The target is a HigA2-like helix-turn-helix domain-containing protein from Vibrio.

Target sequence: MTKKTETPDGGSLSFRLILASRVKKEILERNWGQVEAAKNLETSQSRISYVMNLKVEELAEKSLLKMLILLGHEIDSELVEEHGEEFIRVEIHKPTK

Starting nanobody, numbered sequentially along the chain: EVQLVESGGGLVQTGGSLRLSCTASGSISRFDVLGWYRQVPGTQYELVAGIVDDDTTVYEDSVKGRFTISRDNAKNTLYLQMNSLKPEDTGMYYCAGLIFGSLSGSWGQGTQVTVSS

Predicted starting complex, target first:
């Protein structure tokens, strides 16, 4: 049984975990130290430390989304209807050339 | 589509241990986040433990030090070792795999864990 558009009540923690994991990966790919990452992502060094250690309880979704946007990601959304209910489906991706 | 099947639940006394397994029909390395969720009847689901592709782990505060998530990519299996079980750990446990881009995932059918006093 596969859920298509929702996560369970751990969803905010799950959502932050998947976003933070991606931010961490992007920082590592750029070979940034934490000071450089904080400058480039317009945030504090302590917030970068939380990202690198995946301490997602200390991170807001909005902050993580901002960092992804600064790392070149785009957020797509659409209103969808499934089983008589409306949902907003969100997709986050990094455009290619 | 990757199917996930949980096993290893059961009835155990307080202080006991259980090891949950989640076997996938395909590669689990395709998921950006793998996790275990639980639900006590009449309540919402909560993330118990998660593991990302670099093997960094995250735990819900109430299970830290007692539960250990791990995976074996060669066997396409995710594990949850549960030690020092408490009646509050009683619930249905689900394995899930999430993909970043679509922010969606696959769920198993669940395995029941019941901890008696």

Every structure and binding outcome here is a computed prediction, and nothing has been measured.

## Candidate 1: positions 101 and 103

We begin with two swaps in the binder's CDR3 loop: G to Q at position 101 and L to R at position 103. G101 makes a backbone-to-backbone hydrogen bond with target I92, while L103 rests against target F15, I18, V90 and I92.

This candidate is predicted to bind more loosely than the starting design, our first baseline. No reliable pose emerges. A charged arginine probably suits that greasy patch poorly, though either swap could be responsible.

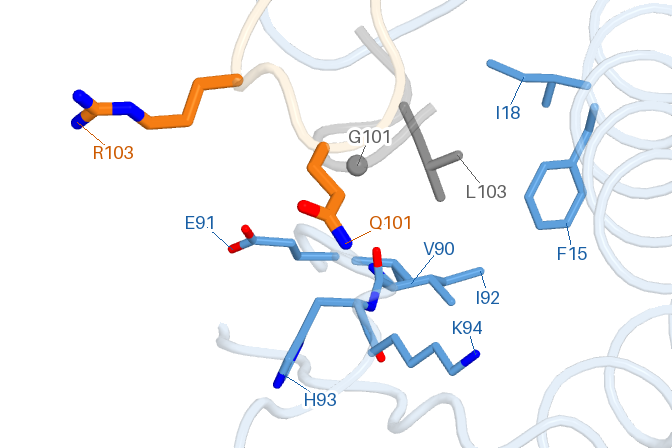
G101Q and L103R overlaid on the baseline pose near target F15, I18, V90 and I92, with old side chains gray, new ones orange and target residues blue. These views use one predicted model apiece and draw its polar contacts as dashes; some don't hold up in repeat predictions, and the text doesn't count them.

## Candidate 2: positions 100 and 103

Next come F to E at position 100 and L to F at position 103. F100 has a broad footprint, touching target I18, R22, L68, H73 and I92, and L103 covers the neighboring hydrophobic patch.

With both in place, the binder is expected to underperform the baseline, and its placement is uncertain. Glutamate likely cannot replace the ring's packing, and the larger residue at 103 may add crowding.

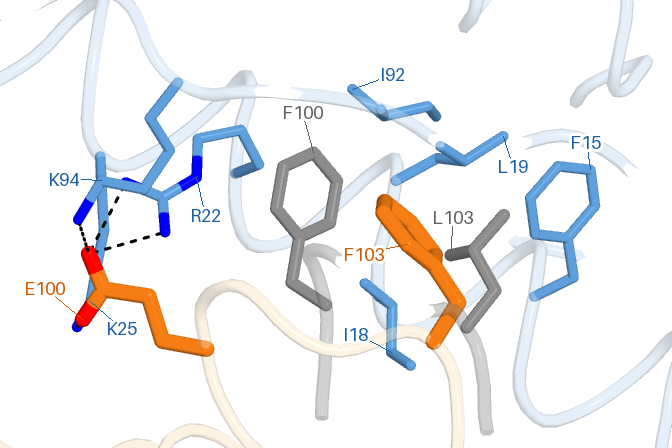
F100E and L103F beside target F15, I18, R22 and I92.

## Candidate 3: position 52

In CDR2, we try V to I at position 52. The valine sits against target L54.

The swap undermines the modelled interaction. Without a dependable pose, we can only suspect that there is little room for an extra carbon.

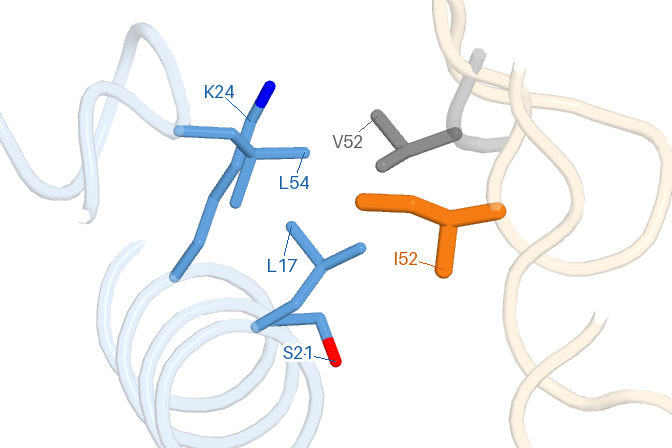
V52I near target L17, S21 and L54.

## Candidate 4: position 33

The same swap appears in CDR1: V to I at position 33, where valine meets the target's helical residues L17 and I18.

The predicted interface is worse than the baseline's, with no trustworthy placement. Both side chains are hydrophobic and branched, so size is the likelier problem.

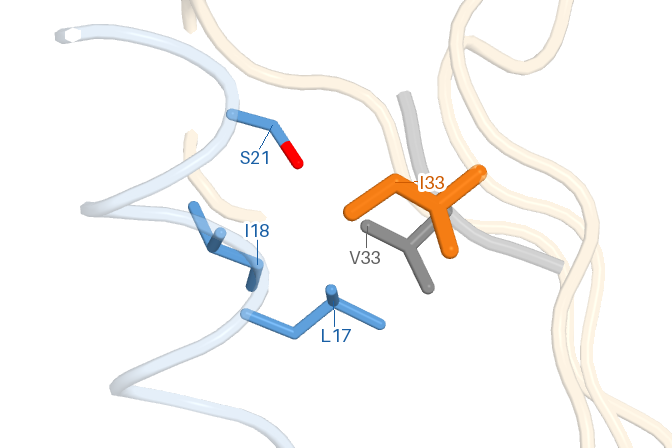
V33I beside target L17, I18 and S21.

## Candidate 5: positions 32 and 58

This pair is D to N at position 32, in CDR1, and V to Y at position 58, in CDR2. D32 only grazes target K25, and V58 brushes target L17 and L54.

Predicted affinity is much higher, and this becomes the baseline. The pose shifts, leaving N32 in light contact with target S21, while Y58 lies against target V56 and E57 and hydrogen bonds to E57. Tyrosine's longer reach and hydroxyl offer a plausible explanation, but the two swaps are never tested apart.

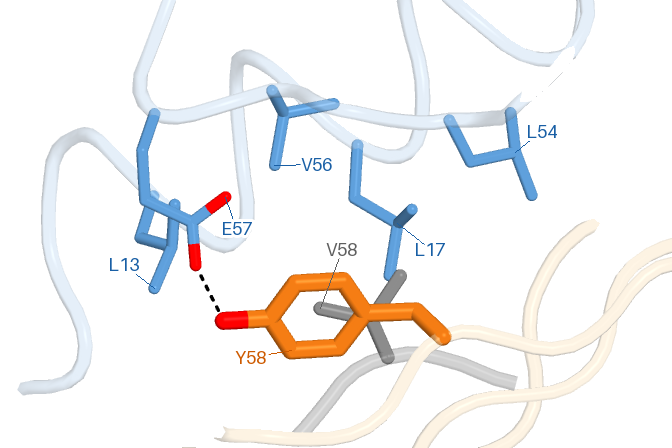
V58Y among target L13, L17, L54, V56 and E57.

## Candidate 6: position 106

At the end of CDR3 comes S to R at position 106. The serine has no consistent contact with the target.

We get essentially no change in predicted affinity, so the baseline stays. Arginine finds no lasting partner either, which probably explains the indifference.

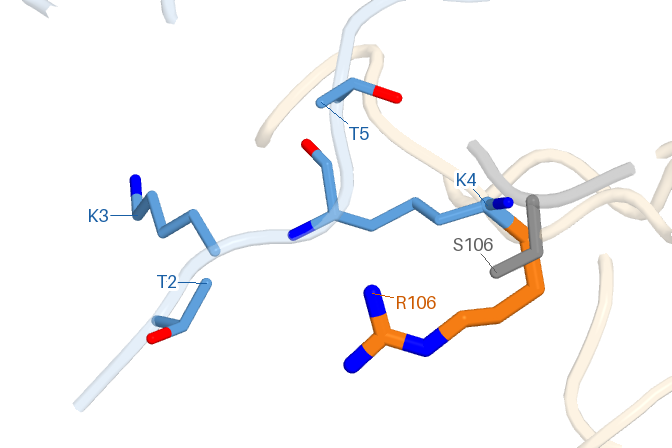
S106R with target T2, K3, K4 and T5.

## Candidate 7: position 105

Next door is G to S at position 105, where the glycine just skims target K4.

This candidate is predicted to bind more tightly and becomes the baseline. S105 makes no persistent target contact, but binder Y37 now packs against target S14, and binder L98 against target I18. The benefit may be indirect, with serine restricting the loop in a way that seats other residues better.

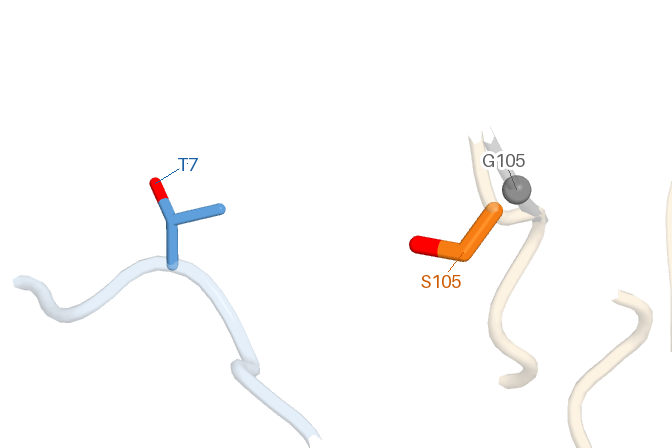
G105S with target T7.

## Candidate 8: position 52 again

We try V to I at position 52 on the current baseline, where valine touches both S21 and L54 of the target.

With isoleucine in place, the binder falls far behind in the predictions. It keeps both contacts, and binder Y45 picks up target D9, so the contacts don't explain the drop. Two losses on different backgrounds suggest a site sized for valine.

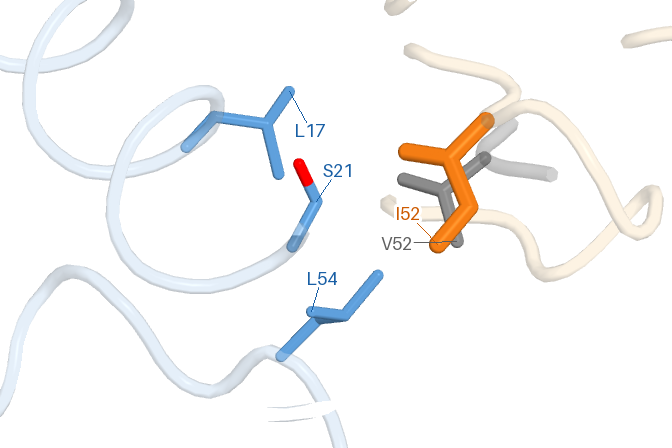
V52I alongside target L17, S21 and L54.

## Candidate 9: positions 54 and 100

Here we combine D to N at position 54 with F to L at position 100. Binder D54 forms a salt bridge with target K24, and F100 still spans target I18, R22, L68, H73 and I92.

The modelled interaction is greatly weakened. Neutral N54 loses the bridge, and L100 reaches only target F15, I18 and I92. The pose also moves: binder V33 trades target L17 for S14, and binder V52 trades target L54 for L17. The lost charge and the lost ring could both contribute.

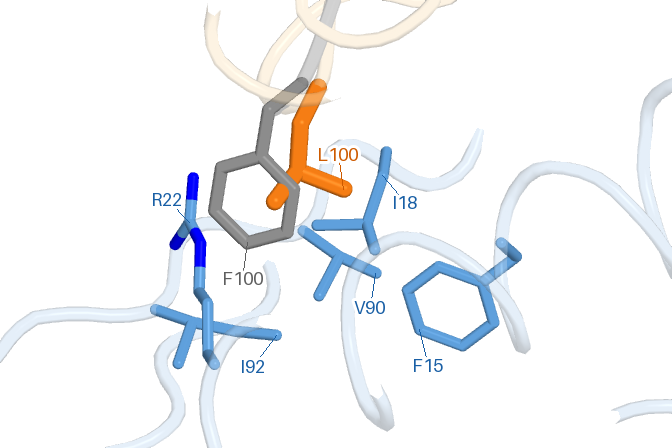
F100L near target F15, I18, R22 and I92, with the old binder overlaid on the new pose.

## Candidate 10: position 101

Now G to R at position 101 comes alone, at the residue whose backbone bonds to target I92.

The computed interface is far worse than the baseline's. The hydrogen bond survives, so the contacts give no clear cause. Perhaps the loop needs a shape that glycine adopts most easily.

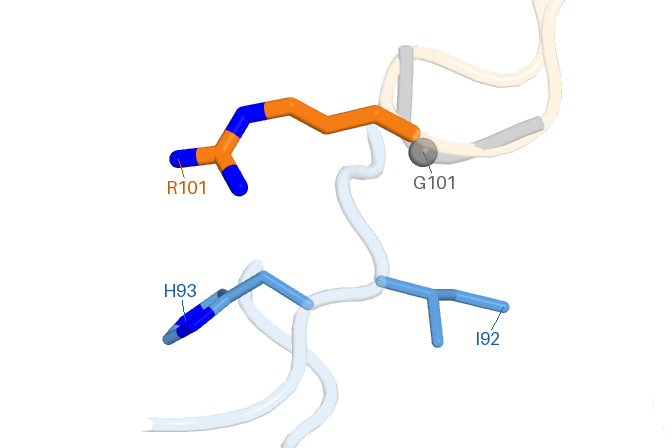
G101R beside target I92 and H93.

## Candidate 11: position 102

One step along is S to G at position 102. The serine lightly touches V90 and E91 on a target strand.

Expected affinity is much lower. G102 has no stable contact, and although binder Y58 gains target L17, binder L103 loses target F15, V90 and I92. Serine may matter because it steadies the loop and keeps the neighboring leucine seated.

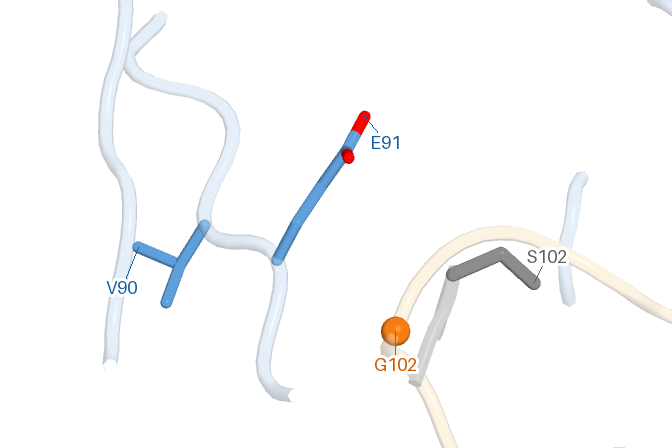
S102G next to target V90 and E91.

## Candidate 12: positions 100 and 103 again

This time F to E at position 100 accompanies L to Q at position 103. F100 occupies its site around target I18 and I92, while L103 touches target F15, V90 and I92.

The prediction is a large loss of affinity, with no settled pose. Making both side chains polar probably strips away much of the interface's hydrophobic core.

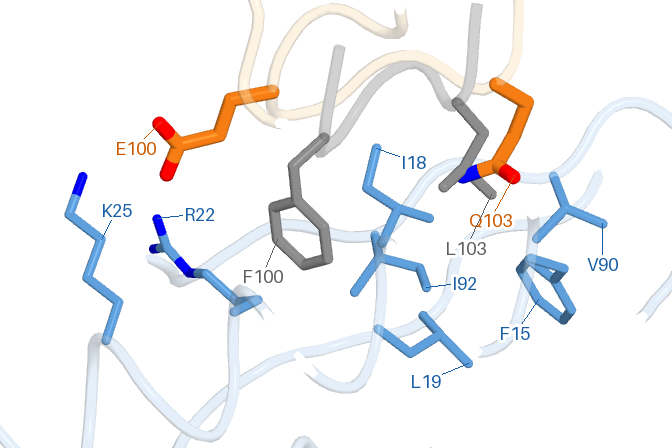
F100E and L103Q overlaid on the baseline pose near target F15, I18, R22, V90 and I92.

## Candidate 13: positions 98 and 100

We pair L to Y at position 98 with F to E at position 100. Both original residues lean on target I18, with F100 reaching its other partners too.

This candidate is predicted to bind far more loosely and cannot be placed reliably. Every candidate carrying E100 loses, despite the positive target R22 nearby. That casts suspicion on glutamate, although it always arrives with another swap.

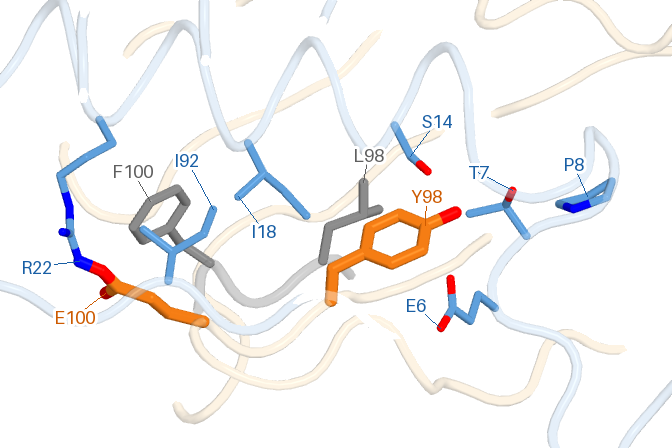
L98Y and F100E near target S14, I18, R22 and I92.

## Candidate 14: position 101 again

The swap is G to P at position 101, replacing the backbone partner of target I92.

With proline, the binder is expected to underperform the baseline. The hydrogen bond disappears, while P101 packs against target H93 and binder L103 regains target I18. Arginine keeps the bond yet fares worse, so glycine's small size or conformational freedom likely matters beyond that one interaction.

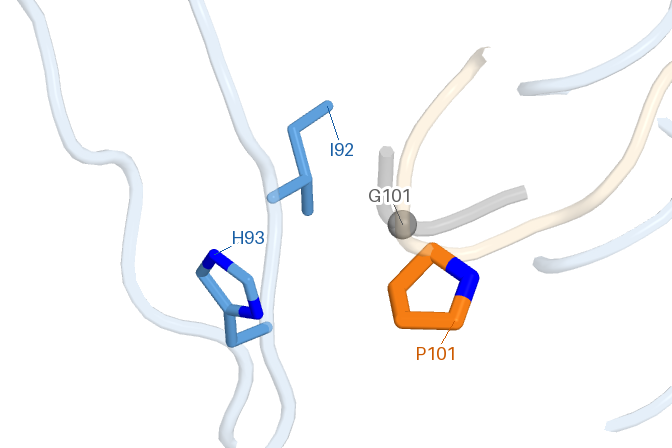
G101P beside target I92 and H93.

## Candidate 15: positions 53 and 98

These swaps are D to N at position 53 and L to H at position 98. D53 bridged to target K25 in the starting design but now only grazes it, and L98 rests on target I18.

The predicted interaction is badly undermined. N53 has no regular target contact, while H98 still meets I18. Removing a negative charge near a lysine could hurt, as could setting a polar ring against isoleucine.

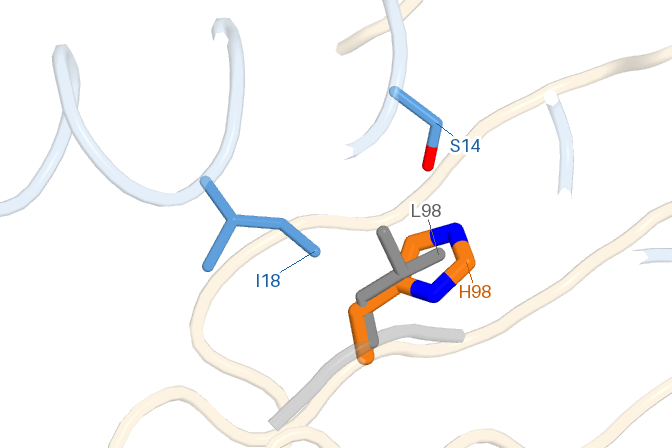
L98H near target S14 and I18.

## Candidate 16: position 53

Here we make D to E at position 53, where the aspartate is only just within reach of target K25.

The computed interface improves on the baseline, and the swap is kept. E53 forms a salt bridge with K25, probably because the extra carbon carries the same charge closer.

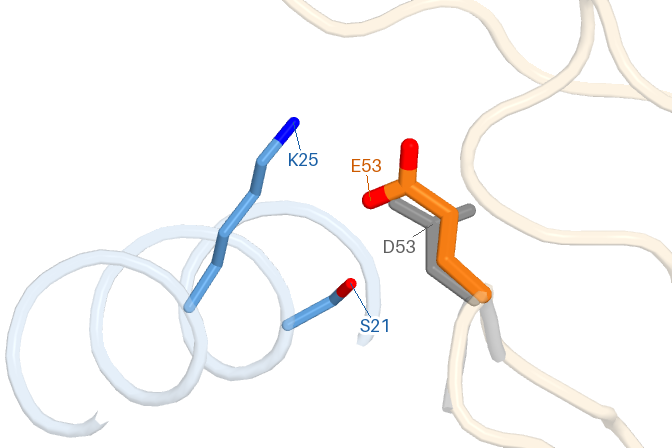
D53E with target S21 and K25.

## What this target wants

Candidate 16 is the best design overall and is predicted to bind far better than the start, with a confidently modelled interface. It carries D to N at 32, D to E at 53, V to Y at 58 and G to S at 105.

Final sequence: EVQLVESGGGLVQTGGSLRLSCTASGSISRFNVLGWYRQVPGTQYELVAGIVEDDTTYYEDSVKGRFTISRDNAKNTLYLQMNSLKPEDTGMYYCAGLIFGSLSSSWGQGTQVTVSS

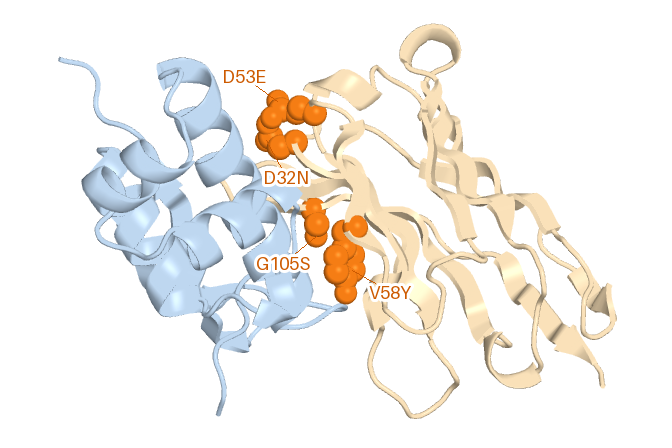
The final complex, with the target pale blue, the binder pale orange and side chains that differ from the start as orange spheres.

The predictions favor a hydrophobic core: binder F100, L103 and L98 covering the target surface around F15, I18, V90 and I92. They prefer glycine at binder 101, bonded through its backbone to target I92, and serine over glycine at 102 and 105, probably for loop shape.

Around that core, they favor compact valines at binder 33 and 52, with acidic E53 and D54 facing target K25 and K24. Binder Y58, introduced together with N32, adds packing and a hydrogen bond at target E57. Binder Y37 and T56 supply hydrogen bonds to target S14 and K24, though neither is varied here.

The predictions discourage enlarging those valines, replacing G101 or loosening the loop at 102. They also weigh against polar residues in the core and neutral replacements for the two acids, although that evidence comes from paired swaps.